A binder for this site on a DUF86 domain-containing protein from unclassified Betaproteobacteria had to reconcile two kinds of chemistry. The largely helical surface offered aromatic and aliphatic side chains to bury, but among and around them lay amides, acids and bases that would give up water reluctantly unless offered a polar partner.

Target sequence: MVDRDVVLRKSEAIEHHTSRLRDKMPVQAAALEANESLLNDVCFDLLQAVQACIDLAVHACTHEALGVPSSPSTAFALLANHGVIEAPLADRLSRAAGLRNIIVHRYTDLAASKLADAINAGLTDLDDFAAALRARAGTRHAQ

Starting design, a 64-residue minibinder: SNSSSAMAFVRKKVIKFMDTGLQENPEKLRKFFKDLEEELKKRGASEKELKNMKEFAKKFGVNL

In silico complex, binder last:
Amino acid sequence: MVDRDVVLRKSEAIEHHTSRLRDKMPVQAAALEANESLLNDVCFDLLQAVQACIDLAVHACTHEALGVPSSPSTAFALLANHGVIEAPLADRLSRAAGLRNIIVHRYTDLAASKLADAINAGLTDLDDFAAALRARAGTRHAQ
Amino acid sequence: SNSSSAMAFVRKKVIKFMDTGLQENPEKLRKFFKDLEEELKKRGASEKELKNMKEFAKKFGVNL
Repeated sequence: MVDRDVVLRKSEAIEHHTSRLRDKMPVQAAALEANESLLNDVCFDLLQAVQACIDLAVHACTHEALGVPSSPSTAFALLANHGVIEAPLADRLSRAAGLRNIIVHRYTDLAASKLADAINAGLTDLDDFAAALRARAGTRHAQ
Repeated sequence: SNSSSAMAFVRKKVIKFMDTGLQENPEKLRKFFKDLEEELKKRGASEKELKNMKEFAKKFGVNL
């Protein structure tokens, strides 16, 4: 059984940081290249939101005995295989987790473009995941 | 480059630290950033690079 307090806390963190990123949208790759303060703010919020998704996925896998994930991608795949989330969402969340690799590299035009695209198009998936896990925690208590 | 190698190194260390879950303990979070500051100094980080790392730490609530 997922811990309701963990689910609510992680879901709140996801939504807080996606809200902050939405306030910056649309993010321009050129702006990220030119403005280190903006780049650091964006990296901070994206890291917080993505990490909270990963933490929540791992928590759900372990507390519902779905298996022990070896990676973020495995955690999301386990949730999809057990019907907790839809497989297309799991695939997109796995790609979002891969953004952590992008933010640890020295930035190039390509890296800034990928980061901007992910923010401008990818935040809804993070919020959808938070909503799915919150609904699961509420449903199991109400029934 | 458009982002210093120091901040790429900081972000990599932060990601690994956040995978532990220990960032939710304020004492361990502060120690993490303090140790990271010392590591950057040992690696020859510039004054500007150290300032950028300190500003990033402030986003986590850590004042170095």

All structures and effects on binding described here were computed, and none was tested by experiment. The binder met the target mainly through its first and third helices. Each mutant was made from the best design so far, the baseline, and compared with it.

The first change was M to L at position 7, in helix 1, where the methionine only grazed target E36 and N40. The mutant was predicted to bind much worse. It could not be placed on the target with confidence, a result that such slight contacts did not explain.

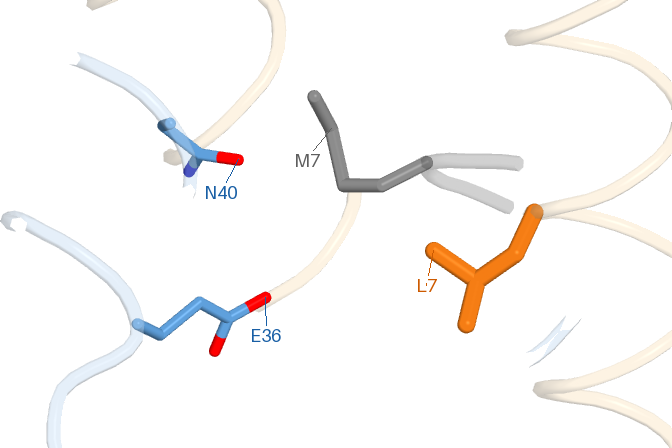
M to L at position 7, overlaid on the baseline pose near target E36 and N40, with the old side chain gray, the new one orange and target residues blue. The close-ups each come from a single predicted structure, whose polar contacts are dashed; some don't hold up in repeat predictions, and the text doesn't count them.

In helix 3, K to I at position 59 replaced a lysine that lay against target N40, D41 and F44 and formed a salt bridge with D41. Predicted binding was sharply reduced, and no reliable pose emerged. Isoleucine kept some hydrocarbon but lacked the reach and charge that probably let lysine serve both an aromatic ring and an acid.

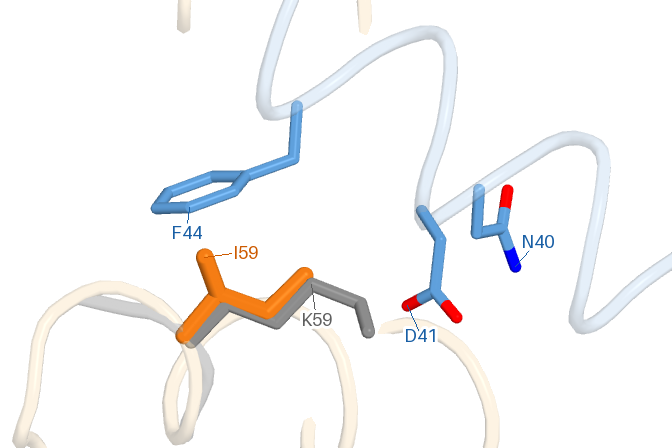
K to I at position 59, overlaid on the baseline pose beside target N40, D41 and F44.

M to F at position 7 returned to the methionine at the edge of target E36 and N40. This mutant was expected to be a far weaker binder, again with an uncertain placement. Since neither leucine nor phenylalanine could stand in, methionine's flexible, unbranched shape may have mattered more than hydrophobicity alone.

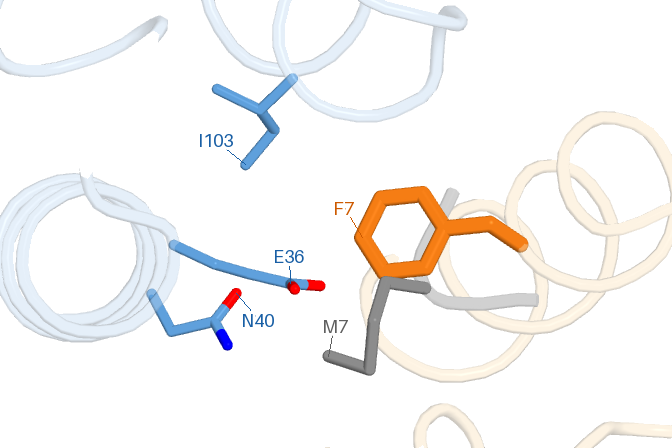
M to F at position 7, overlaid on the baseline pose near target E36, N40 and I103.

One mutant combined N to I at position 2, R to T at position 11 and M to Y at position 18, all in helix 1. The asparagine had brushed target E33 and Y107, the arginine had packed against C43 and I103 and hydrogen bonded to the I103 backbone, and the methionine had rested on L47 and Q51. It was predicted to bind worse. Binder I2 made no consistent contact, T11 touched target I103 and V104 and hydrogen bonded to R106, and binder Y18 met target Q48 and Q51, hydrogen bonding to Q48. Elsewhere, the hydrogen bonds from binder D19 to target Q51 and from binder N52 to target E36 disappeared. The new contacts apparently did not repay the losses, though no single change could be blamed.

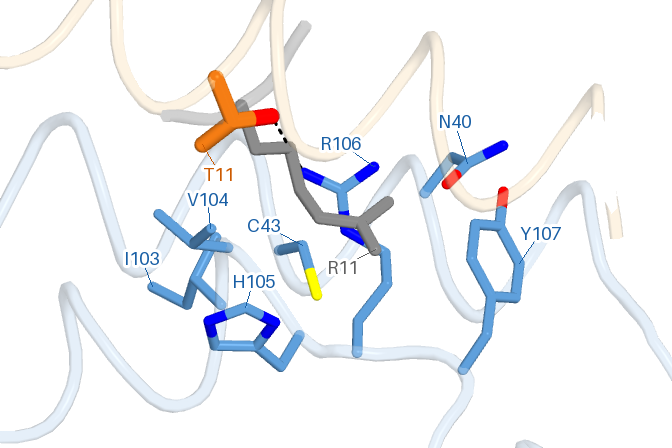
R to T at position 11, with target C43, I103, V104 and R106.

M to F at position 53 altered a helix 3 residue with no lasting contact with the target. Predicted binding improved, and this became the baseline. The phenylalanine made no steady contact either, but its neighbor N52 now packed against target E36 and hydrogen bonded to N40. The effect was presumably indirect, perhaps through better packing within the binder.

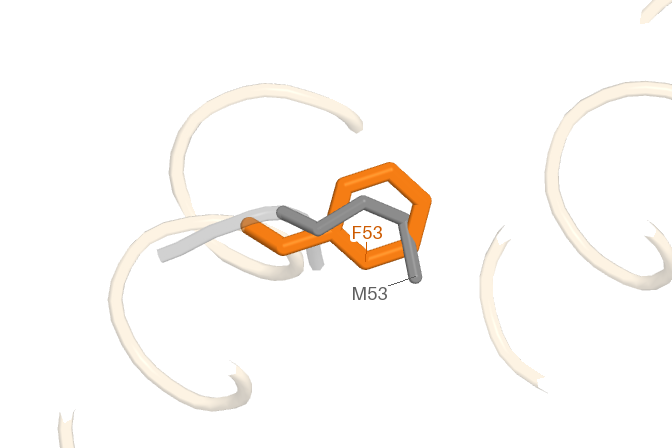
M to F at position 53, with no target residue close enough to be drawn.

Next came S to G at position 4, K to E at position 12 and M to L at position 18. The serine had no regular partner, the lysine lay on target V104, and the methionine in this baseline touched Q48 and Q51. Together they gave what was expected to be a weaker binder. Binder E12 still met target V104, L18 kept only target Q51, and binder N52 lost its hold on target E36. The charge reversal might have contributed, but it was not tested alone.

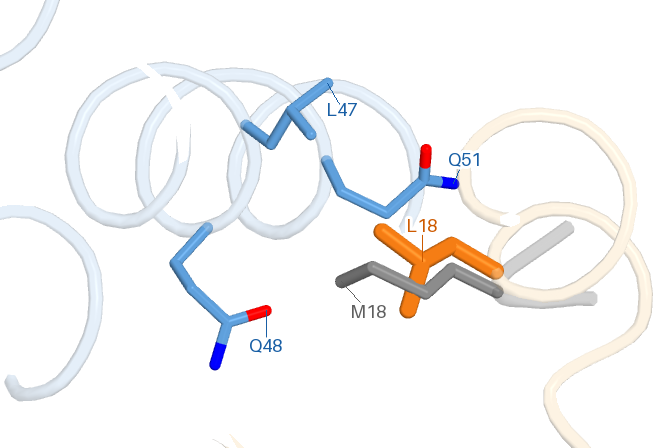
M to L at position 18, with target L47, Q48 and Q51.

S to G at position 4 was then made by itself, replacing that unengaged serine. Predicted binding was essentially unchanged, and the baseline stayed. Glycine made no steady contact either, which suggested that the preceding loss involved position 12, position 18 or the combination.

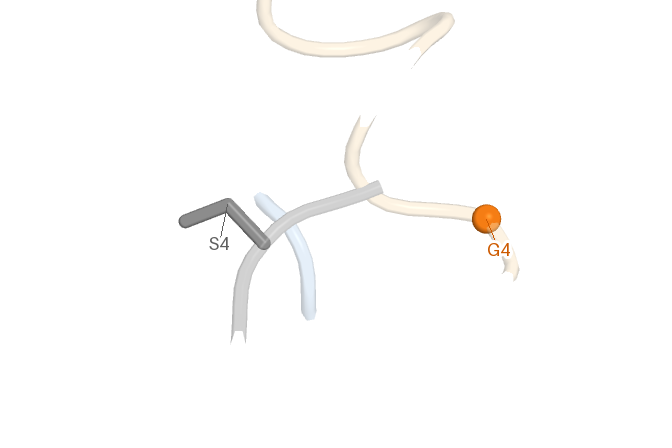
S to G at position 4, with the old binder overlaid on the new pose and no target residue near enough to be drawn.

Another mutant carried M to H at position 18, N to S at position 52 and K to Y at position 59. These replaced the methionine on target Q48 and Q51, the asparagine hydrogen bonded to E36 and N40, and the lysine paired with D41. It was predicted to bind far worse and had no dependable pose. Removing polar partners for both target acids was a plausible cause, although the changes could not be separated.

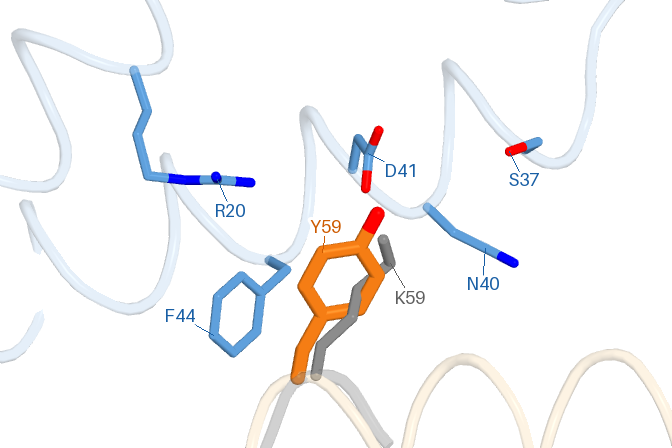
K to Y at position 59, overlaid on the baseline pose near target N40, D41 and F44.

Along helix 1, R to F at position 11 was joined by V to L at position 14 and M to L at position 18. The arginine had occupied target C43 and I103, the valine had scarcely reached L47, and the methionine had lain on Q48 and Q51. The mutant was expected to be a stronger binder, and all three changes were carried forward. Binder F11 covered target C43, L47 and I103, while binder L14 and L18 both packed on target L47, with L18 also touching Q51. Spaced roughly a helical turn apart, they made a continuous nonpolar face, whose burial probably outweighed the arginine's lost backbone hydrogen bond. The credit belonged to the set.

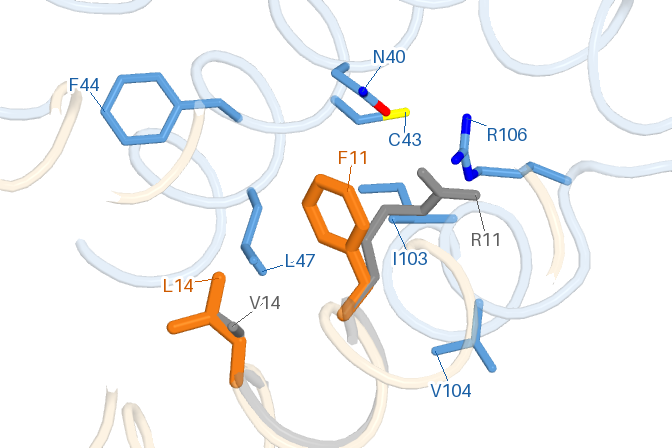
R to F at position 11 and V to L at position 14, with target C43, L47 and I103.

S to A at position 3, F to M at position 11 and L to A at position 18 followed. The serine had skimmed target E36, the phenylalanine had covered C43, L47 and I103, and the leucine had met L47 and Q51. Predicted binding fell steeply. Binder A3 remained marginal, M11 touched target I103 and Y107, and binder A18 kept only target Q51. Uncovering target L47 was the likeliest cost, and binder E24 also came near the like-charged target D55.

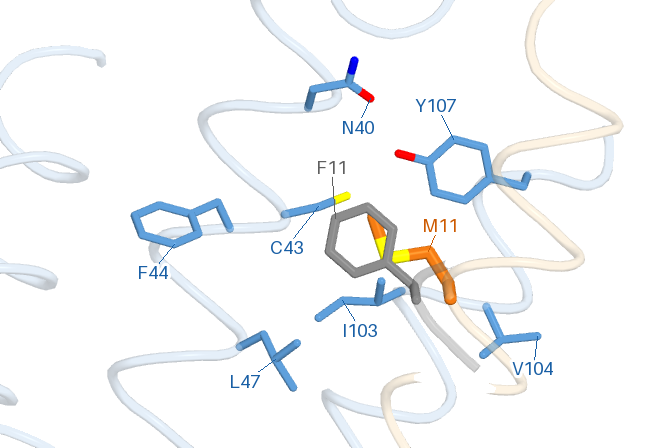
F to M at position 11, with target C43, L47, I103 and Y107.

The next mutant had M to R at position 7, L to F at position 18 and E to R at position 55. In this baseline the methionine packed on target N40 and the leucine on L47 and Q51, while the glutamate had no steady target contact. It was predicted to bind much worse. Binder R7 formed a salt bridge with target E36 and touched L39, binder F18 added target Q48, and binder R55 found no partner. The hydrogen bonds from binder D19 and N52 were lost, so the new ion pair may have come at the expense of the existing polar network.

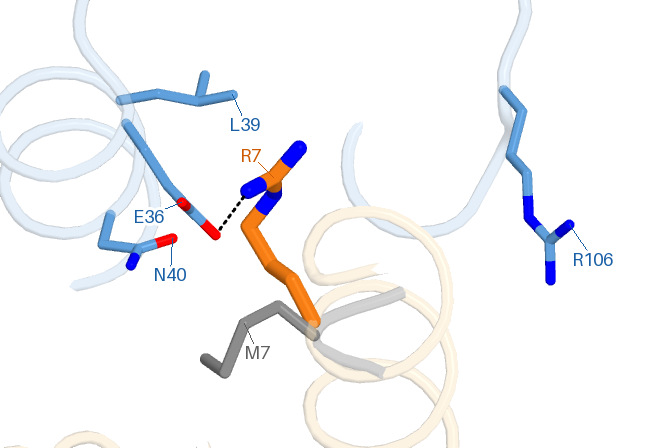
M to R at position 7, with target E36, L39, N40 and R106.

A to F at position 8 replaced a helix 1 alanine that sat against target Y107. The result was expected to be a far weaker binder. The ring lay on target V104 instead, and was probably too bulky for the close approach of this helix to the target's adjoining loop.

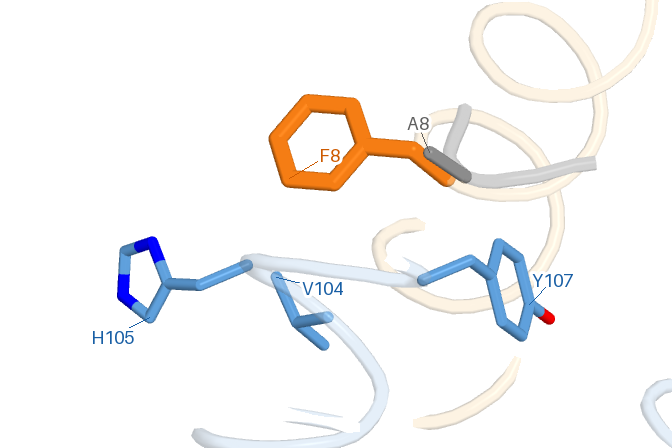
A to F at position 8, with target V104, H105 and Y107.

D to W at position 19 exchanged the helix 1 aspartate that hydrogen bonded to target Q51 and formed a salt bridge with R100. Predicted binding was greatly reduced, with no trustworthy placement. A large, neutral indole could not reproduce the carboxylate's pairing and may also have crowded the site.

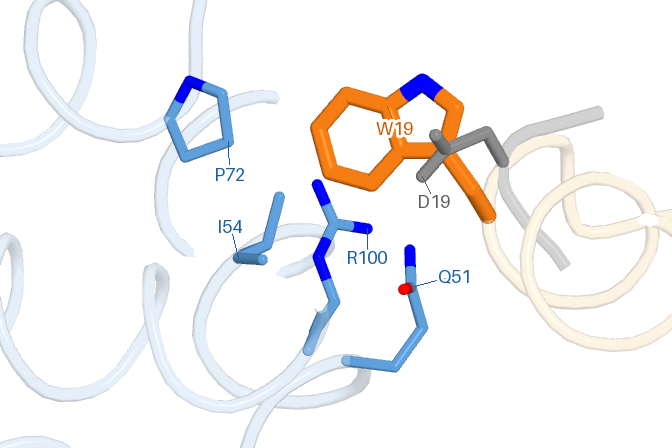
D to W at position 19, overlaid on the baseline pose near target Q51, I54, P72 and R100.

In helix 3, F to I at position 56 altered a ring that packed on target F44. This mutant was predicted to bind worse. The isoleucine lost target F44 and only brushed N40, and binder N52 lost its hydrogen bond to that asparagine. New contacts from binder S3 to target E36 and from binder F60 to target Q48 apparently could not replace the aromatic packing.

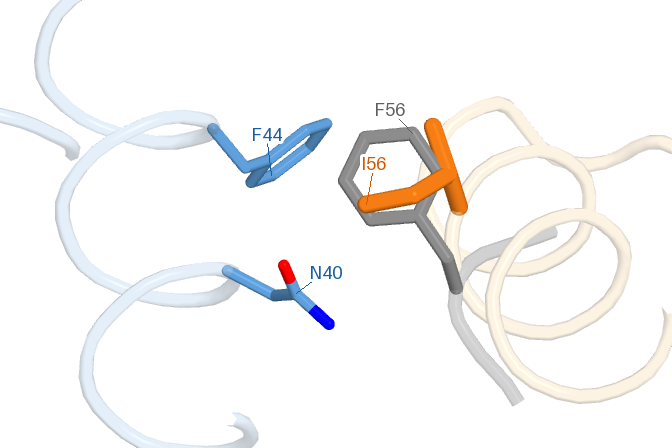
F to I at position 56, with target N40 and F44.

K to P at position 59 revisited the lysine that paired with target D41 and rested on F44, here also close to the positively charged target R20. Predicted binding dropped heavily, and no convincing pose was found. Like isoleucine and tyrosine, proline removed the positive charge, and it probably distorted the helix as well.

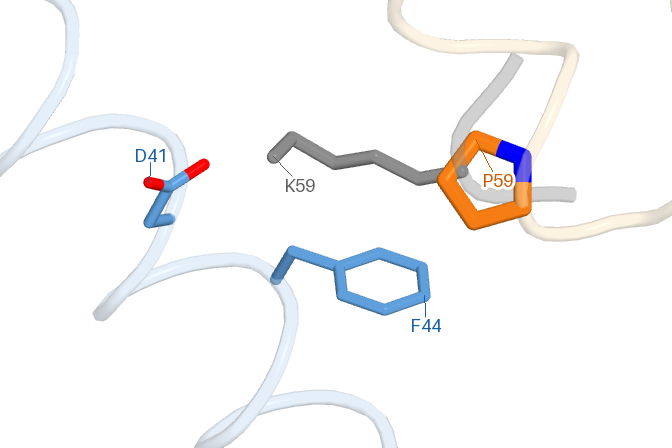
K to P at position 59, overlaid on the baseline pose beside target D41 and F44.

L to F at position 18 was then made alone, replacing the leucine on target L47 and Q51. The mutant was expected to be a weaker binder. The ring kept those contacts and added target Q48, and binder F11 gained target F44, but binder D19 lost its hydrogen bond to target Q51. That bond had vanished in every mutant with an aromatic ring here that could be placed, suggesting that the bulk disturbed the neighboring polar contact.

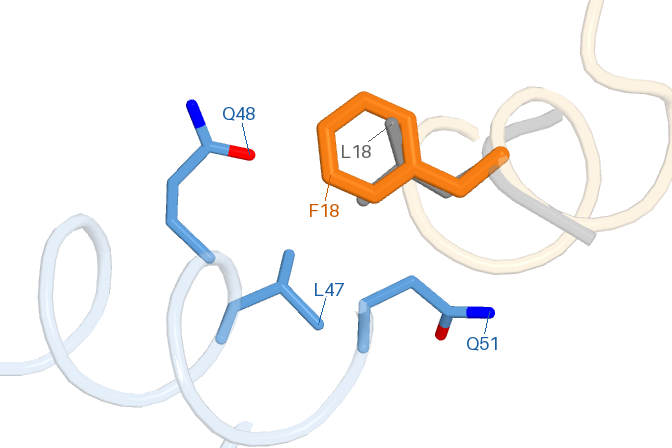
L to F at position 18, with target L47, Q48 and Q51.

A to S at position 8 changed the alanine lying against target Y107. This mutant was predicted to bind better and became the baseline. The serine hydrogen bonded to the backbone of target V104, and binder F11 now packed on that valine too. A hydroxyl seemed small enough to fit where phenylalanine had not, while satisfying a main-chain polar group.

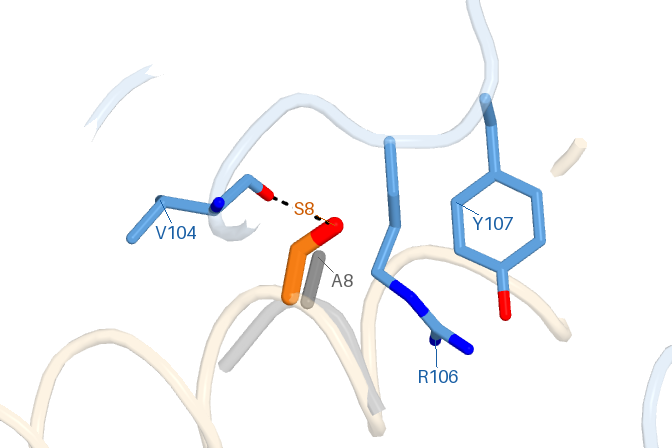
A to S at position 8, with target V104, R106 and Y107.

M to R at position 7 was combined with L to R at position 14 and E to Q at position 24. The methionine had lightly touched target E36, N40, R106 and Y107, the leucine had packed on L47, and the glutamate, in a binder loop, had formed salt bridges with R9 and K10. Predicted binding was severely reduced, and the pose was uncertain. Putting a charge into the nonpolar face and neutralizing the loop acid could each have hurt, as could losing the methionine.

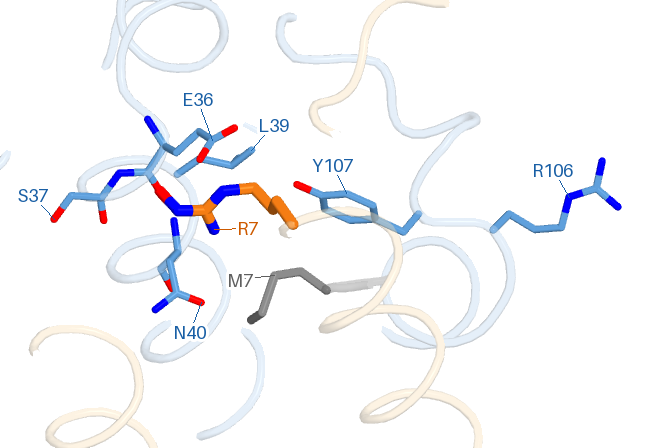
M to R at position 7, overlaid on the baseline pose near target E36, N40, R106 and Y107.

The best design overall carried A to S at position 8, R to F at position 11, V to L at positions 14, M to L at position 18 and M to F at position 53. It was predicted to bind far better than the start, with a confidently modeled interface.

Final design: SNSSSAMSFVFKKLIKFLDTGLQENPEKLRKFFKDLEEELKKRGASEKELKNFKEFAKKFGVNL

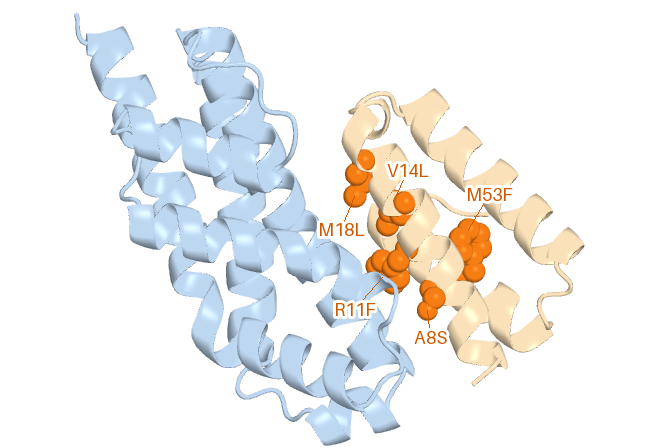
The final complex, with the target pale blue, the binder pale orange and the side chains that differ from the start as orange spheres.

For this target, the predictions favored a nonpolar center held in register by polar contacts. On binder helix 1, that meant an aromatic ring at position 11 against target C43, L47, I103 and V104, aliphatic side chains at 14, 15 and 18 around target L47, and a small hydroxyl at 8 for the V104 backbone. On helix 3, phenylalanines at 56 and 60 covered target F44, with the one at 53 apparently helping indirectly.

Around that center, the favored design placed an aspartate at 19 for target Q51 and R100, an asparagine at 52 for E36 and N40, a lysine at 59 for D41 and F44, and a glutamate at 24 for R9 and K10. Of these, only positions 19 and 59 were probed alone. The predictions argued against aromatic bulk at 8 or 18, trimming the side chains over target L47 and F44, removing the charges at 19 or 59, and replacing the methionine at 7, however little of the target it touched.